The starting design is a 63-residue minibinder directed against a SLAP domain-containing protein from Bacillaceae. All structures and binding effects described here are computed, and none comes from a measurement.

Target sequence: MQKLQFEASWEQAIAIKDRELITDIFQNSKVGDGQSIRLEPIWEAMNYKGEILITVLIHNFTDTELTFQNQKLTYIEKESIIAEHIFTVPKLIIKPISSTPWTFIFPIESLIRKEICGNGQLEMETKHL

Starting design: QLPPRELEDALLVIERNGNELAVFENEDGTLTVYAPKEEDRAFAYIIGKQALAQKEAEEEAQQ

Co-folded model of the target and the binder:
Amino acid sequence: MQKLQFEASWEQAIAIKDRELITDIFQNSKVGDGQSIRLEPIWEAMNYKGEILITVLIHNFTDTELTFQNQKLTYIEKESIIAEHIFTVPKLIIKPISSTPWTFIFPIESLIRKEICGNGQLEMETKHL
Amino acid sequence: QLPPRELEDALLVIERNGNELAVFENEDGTLTVYAPKEEDRAFAYIIGKQALAQKEAEEEAQQ
């Protein structure tokens, strides 16, 4: 069965309230609707430097490890592409049949729009449809 | 609590639940976190570690 797993720094430091929130999101998540990977929104923000921070619960529904090497991600709010960036995150490995939270930080140069309104989606570039 | 350093030197300055959080990278590679509540400090610490990892990875990619 799908397991909720935290990367080491998350596991070490996560506050009880945040763990409960993420666990609840995980428990209420729909099991695969044909997707192999789903990035479920948790939280979004903009920092002082104008970078966009997108926190998602990463669902790996496959039987292979998911990694992020030269992986394009696009943050979209309804009809607008807000930011787009190619991520390489060696520390982030999502085990088979596992869900793991992570925050992706879109640098200033990746921004297409300067402001966020919330309720957006993070999309992975699909390879080999 | 006021951070001992200029905010423009911070690794992160973000708002969460109406509270301002700041994270600084120290010379020894550790993080100093300023936040009004412990739960926000934990969150800021986690995100700070991710920001460092991303910064390092992106610097290695620039060749």
């Amino acid at each position: 069965m799908q397991k909720l797993q935290f990367e080491a720094s998350w596991e070490q430091a996560i506050a009880i309230k945040d763990r409960e929130l993420i666990t609840d999101i995980f428990q209420n998540s729909k099991v695969g609707d044909g997707q192999s990977i789903r990035l479920e929104p948790i939280w979004e923000a903009m920092n002082y430097k104008g970078e966009i921070l997108i926190t998602v619960l990463i669902h790996n529904f496959t039987d292979t490890e998911l990694t992020f090497q030269n992986q394009k991600l696009t943050y979209i709010e309804k009809e607008s592409i807000i930011a787009e960036h190619i991520f390489t995150v060696p520390k982030l490995i999502i085990k088979p049949i596992s869900s793991t939270p992570w925050t992706f930080i879109f640098p200033i140069e990746s921004l297409i729009r300067k402001e966020i309104c919330g309720n957006g989606q993070l999309e992975m570039e699909t390879k080999h449809l | 609590q006021l951070p001992p350093r200029e905010l423009e030197d911070a690794l992160l300055v973000i708002e969460r639940n109406g509270n301002e959080l700041a994270v600084f990278e120290n010379e020894d590679g550790t993080l100093t976190v300023y936040a009004p509540k412990e739960e926000d400090r934990a969150f800021a610490y986690i995100i700070g570690k991710q920001a460092l990892a991303q910064k390092e990875a992106e610097e290695e990619a620039q060749q």

The binder meets the target mainly through its first strand and first helix. On the strand, V13 forms a backbone hydrogen bond with the target's Y48, I14 rests against the target's N47 and L53, and R16 makes a salt bridge with the target's D18. On the helix, F43 lies against the target's W43, and I46 against its W10, A13 and I14. Further along, the binder's Q50 and Q54 hydrogen-bond to the target backbone at T103 and I105, respectively. Each variant is compared with the baseline, the best design up to that point.

## Variant 1: Q50R

Q50R probably leaves the binder holding the target far less tightly. The original helix glutamine lies against the target's W10, W102 and T103, whereas the arginine variant cannot be placed reliably on the target. A longer, charged side chain may be hard to accommodate beside these tryptophans. The starting design remains the baseline.

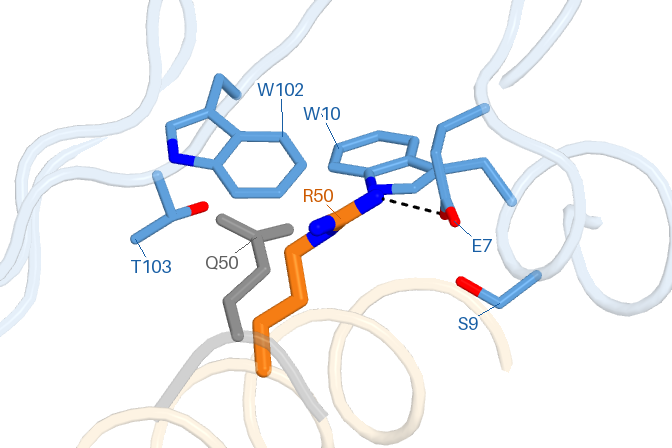
Q50R near the target's W10, W102 and T103, with the old side chain in gray, the new one in orange and target residues in blue. Dashes in these pictures mark polar contacts in a single prediction; the text goes by what most predictions agree on, which may be fewer bonds.

## Variant 2: L7I

For L7I, the computed outcome against the baseline is positive for binding. The loop leucine only grazes the target's Y48. With isoleucine, the binder's I7, E8 and A10 all form hydrogen bonds to Y48 involving backbone atoms, and A10 also leans on that tyrosine while giving up its bond to the target's K49. The β-branched side chain may favor a loop shape that fits around Y48. L7I enters the baseline.

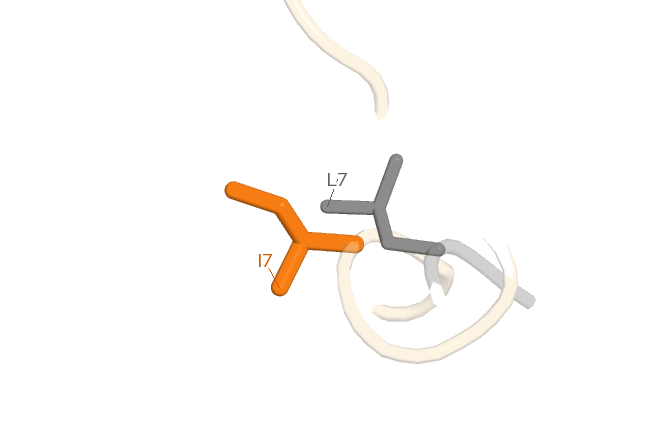
L7I, with no target residue close enough to be drawn.

## Variant 3: L12N and A42V

Following L12N and A42V, the binder is predicted to bind much more weakly. In the baseline, L12 on the strand brushes the target's N47, Y48 and L53, and A42 on the helix sits against the target's A15. The variant yields no dependable bound structure. Either lost hydrophobicity at 12 or added bulk at 42 could be responsible, and neither replacement is kept.

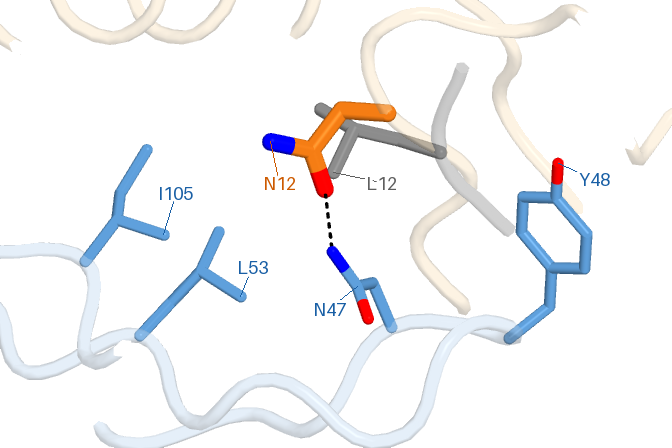
L12N near the target's N47, Y48, L53 and I105.

## Variant 4: E8N and Q54I

With E8N and Q54I, binding is expected to fall far below the baseline. In the loop, N8 loses the bond that E8 makes to the target's Y48, and the binder's A10 also lets go of that residue. On the helix, isoleucine lacks the amide with which Q54 can bond to the target's I105 backbone, and it finds no lasting partner. Both regions suffer, so the loss cannot be assigned to either. The pair is discarded.

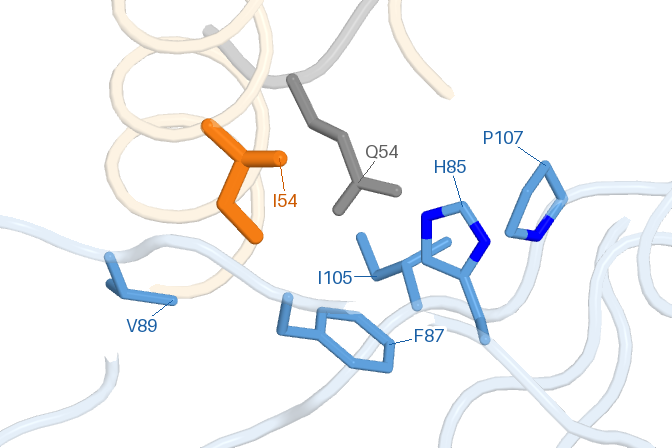
Q54I near the target's F87, V89 and I105.

## Variant 5: A42D

A42D probably loosens the binder's hold. Alanine fits against the target's A15, whereas aspartate only skims its A13 and A15, a nonpolar patch that plausibly offers little to a charge. The binder's I7, E8 and A10 also lose their hydrogen bonds to the target's Y48, although A10 regains its bond to the target's K49. Alanine is retained.

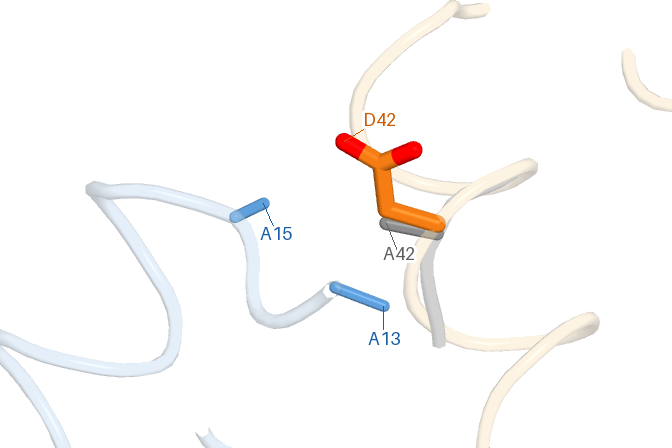
A42D beside the target's A13 and A15.

## Variant 6: L12M and A42N

The computed effect of L12M with A42N is strongly negative for binding. M12, like leucine, touches the target only lightly. N42 contacts the target's A13 and A15 and bonds to the A13 backbone, and the binder's Q50 gains a bond to the target's W10. However, the loop again loses its hydrogen bonds to the target's Y48, which may outweigh these gains. The baseline stands.

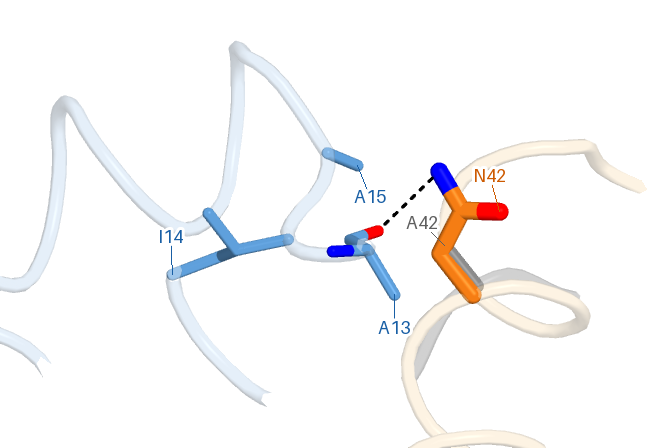
A42N beside the target's A13, I14 and A15.

## Variant 7: L12Y and Q50T

After L12Y and Q50T, predicted binding is much weaker, and the position of the binder becomes uncertain. Tyrosine may be too bulky for the spot near the target's N47 and L53, or threonine may be a poor substitute for the glutamine lying against the target's W102. These possibilities cannot be separated, and both replacements are dropped.

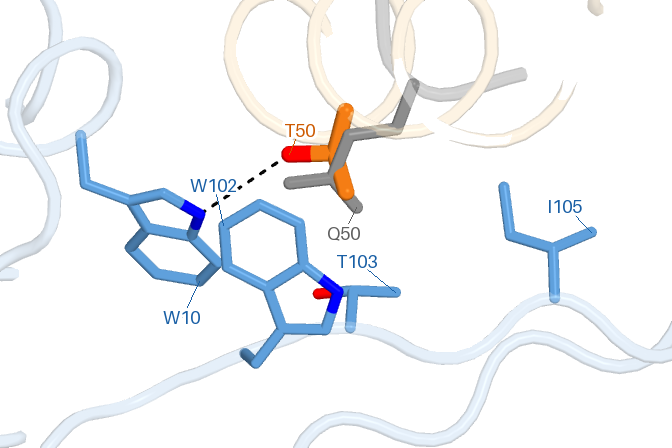
Q50T near the target's W10, W102 and T103.

## Variant 8: L12A and R16N

Binding is expected to decrease sharply with L12A and R16N. No trustworthy complex emerges. Alanine removes most of the strand leucine's nonpolar surface, while asparagine lacks the charge and reach with which R16 pairs with the target's D18 and lies along its W43. Either loss could matter, and neither replacement is carried forward.

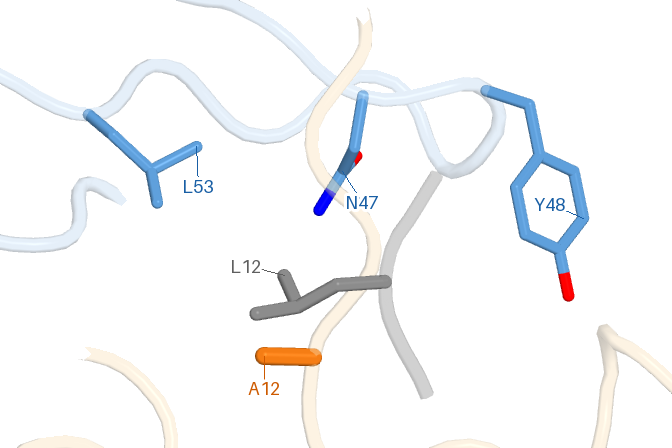
L12A near the target's N47, Y48 and L53.

## Variant 9: L11R and A51Q

L11R with A51Q probably leaves the binder far less tightly bound. In the baseline, L11 on the strand has a backbone-mediated bond to the target's N47, and A51 on the helix just reaches the target's I105. The variant has no convincing placement, so its contacts offer no explanation. The baseline is unchanged.

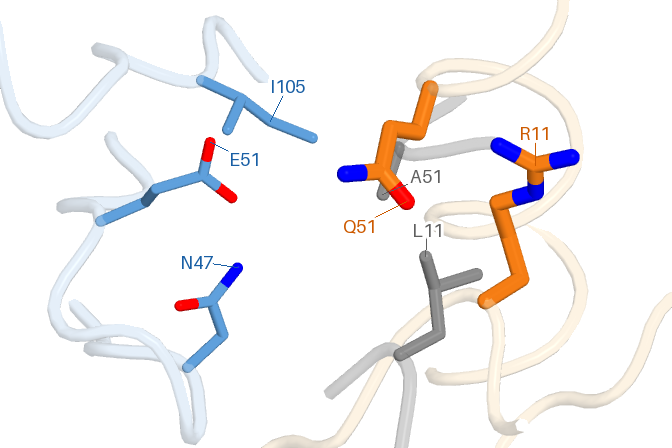
L11R and A51Q with the target's N47, E51 and I105.

## Variant 10: I47Q and Q50N

Computed against the baseline, I47Q with Q50N comes out positive for binding. On the helix, I47 simply rests on the target's T103, whereas Q47 hydrogen-bonds to it and also reaches the target's L53. Q50 in the baseline lies against the target's W102; the shorter N50 keeps that contact and bonds to the target's W10 and T103 backbone.

The binder's L12, K49 and A53 also settle against the target's L53, S9 and W102, respectively, although the binder's I14 leaves the target's W43. The amides appear to satisfy polar groups while letting the helix sit snugly. Neither is tested alone, so the credit belongs to the pair, which joins L7I in the baseline.

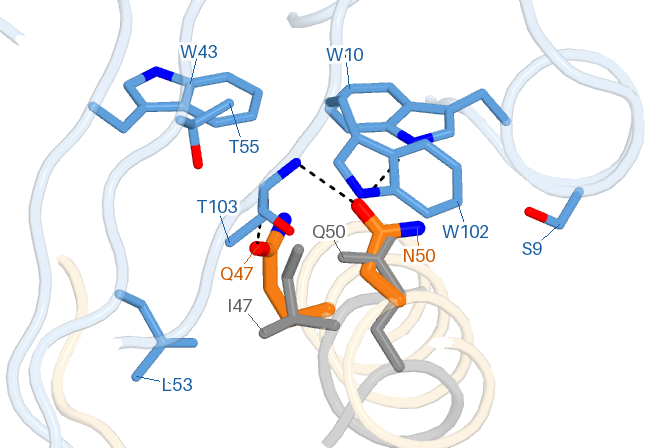
I47Q and Q50N among the target's W10, L53, W102 and T103.

## Variant 11: A42D

Following A42D on the new baseline, the binder is predicted to bind much more weakly. Aspartate trades alanine's contact with the target's A15 for one with its A13. The loop's bonds survive this time, which suggests that aspartate is unfavorable at this site in its own right. Alanine stays.

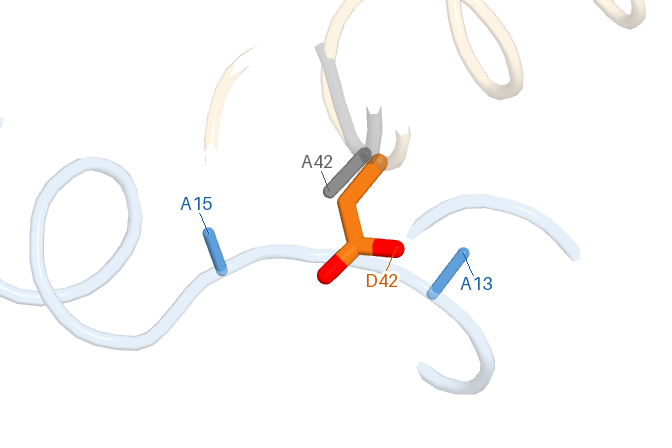
A42D beside the target's A13 and A15.

## Variant 12: E39D and A57G

With E39D and A57G, binding is expected to stay about level. On the helix, D39 meets the target's A15, which E39 only grazes, while the binder's A42 loses that contact. G57 lacks the methyl group that rests on the target's P90, but the binder's Q54, E58 and A61 gain contacts with the target's V89, H85 and T88, respectively. Gains and losses may cancel, and the pair is not adopted.

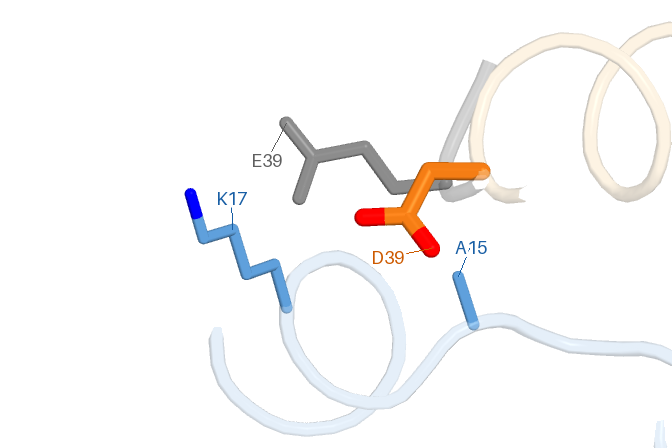
E39D near the target's A15 and K17.

## Variant 13: I14V

I14V probably makes the binder hold less tightly. The strand isoleucine spans the target's A45, N47 and L53, but valine keeps only N47. Being a methylene group smaller, it seems to underfill this largely nonpolar site. Isoleucine is retained.

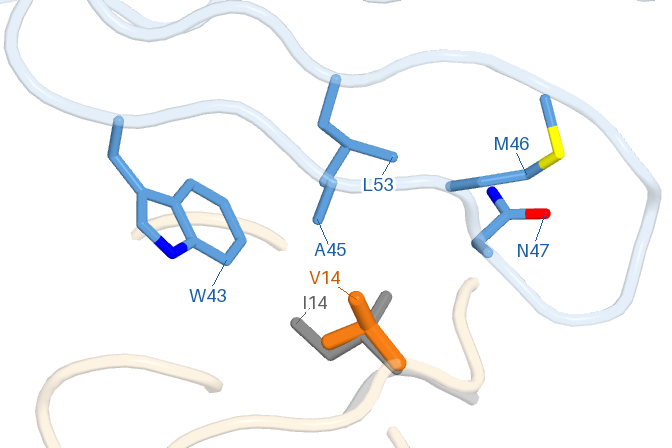
I14V near the target's A45, N47 and L53.

## Variant 14: E56R

For E56R, the computed outcome is strongly negative for binding. The helix glutamate lies at the edge of contact with the target's K91, while arginine makes no persistent contact. Reversing the charge may turn attraction to that lysine into repulsion, although so faint a contact hardly explains the size of the loss. E56 remains.

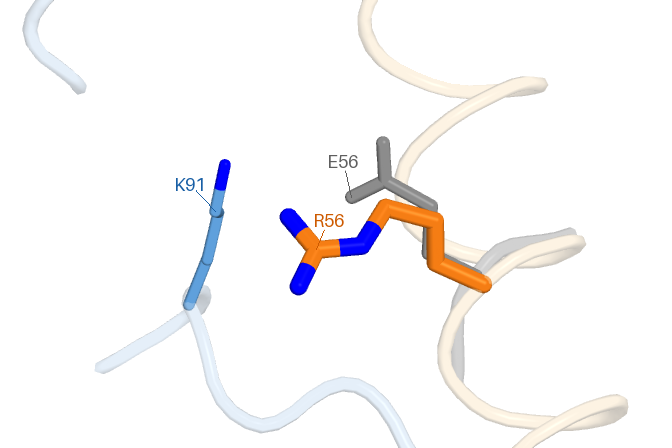
E56R near the target's K91.

## Variant 15: I14V and A61L

After I14V and A61L, predicted binding is weaker. V14 touches the target's N47 and L53 but again misses its A45. Near the helix end, L61 reaches the target's T88, where alanine has no stable partner. The outcome resembles that of I14V alone, suggesting that this peripheral contact does not compensate. Neither replacement is kept.

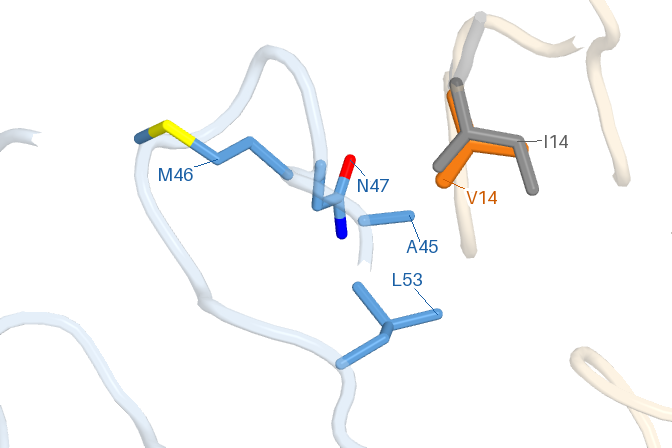
I14V near the target's A45, N47 and L53.

## Variant 16: K49Q

With K49Q, binding is expected to remain about level with the baseline. Lysine and glutamine at this helix position both lie against the target's S9, so the contact seems not to need a positive charge. The baseline keeps lysine.

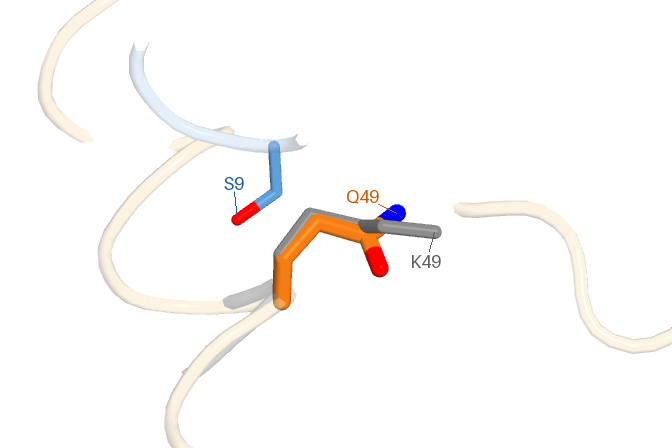
K49Q beside the target's S9.

## What the target asks of a binder

The best design carries L7I, I47Q and Q50N. It is predicted to bind far better than the starting design, and its interface is modelled with confidence.

Final design: QLPPREIEDALLVIERNGNELAVFENEDGTLTVYAPKEEDRAFAYIQGKNALAQKEAEEEAQQ

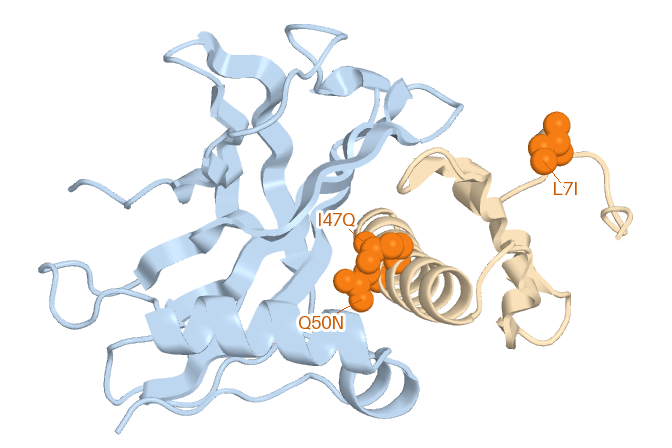
The final complex, with the target in pale blue, the binder in pale orange and side chains that differ from the start as orange spheres.

The predictions favor a loop and strand that hydrogen-bond through the backbone around the target's N47 and Y48. On the binder, this means isoleucine at 7 and, for nonpolar contact, isoleucine over valine at 14. L12 and the R16 salt bridge to the target's D18 are worth preserving, although they are only replaced alongside other residues.

On the binder's helix, the predictions favor the neutral amides Q47 and N50 together, facing the target's W10, W102 and T103, and a small alanine at 42 against the target's A15. Q54 bonds to the target's I105 backbone, and F43, Y45 and I46 supply hydrophobic contacts, though none of these is tested alone. Position 49 accepts glutamine as well as lysine, and E39D with A57G is tolerated. The replacements to avoid are arginine at 50 or 56, aspartate at 42, and those that pull the loop away from the target's Y48.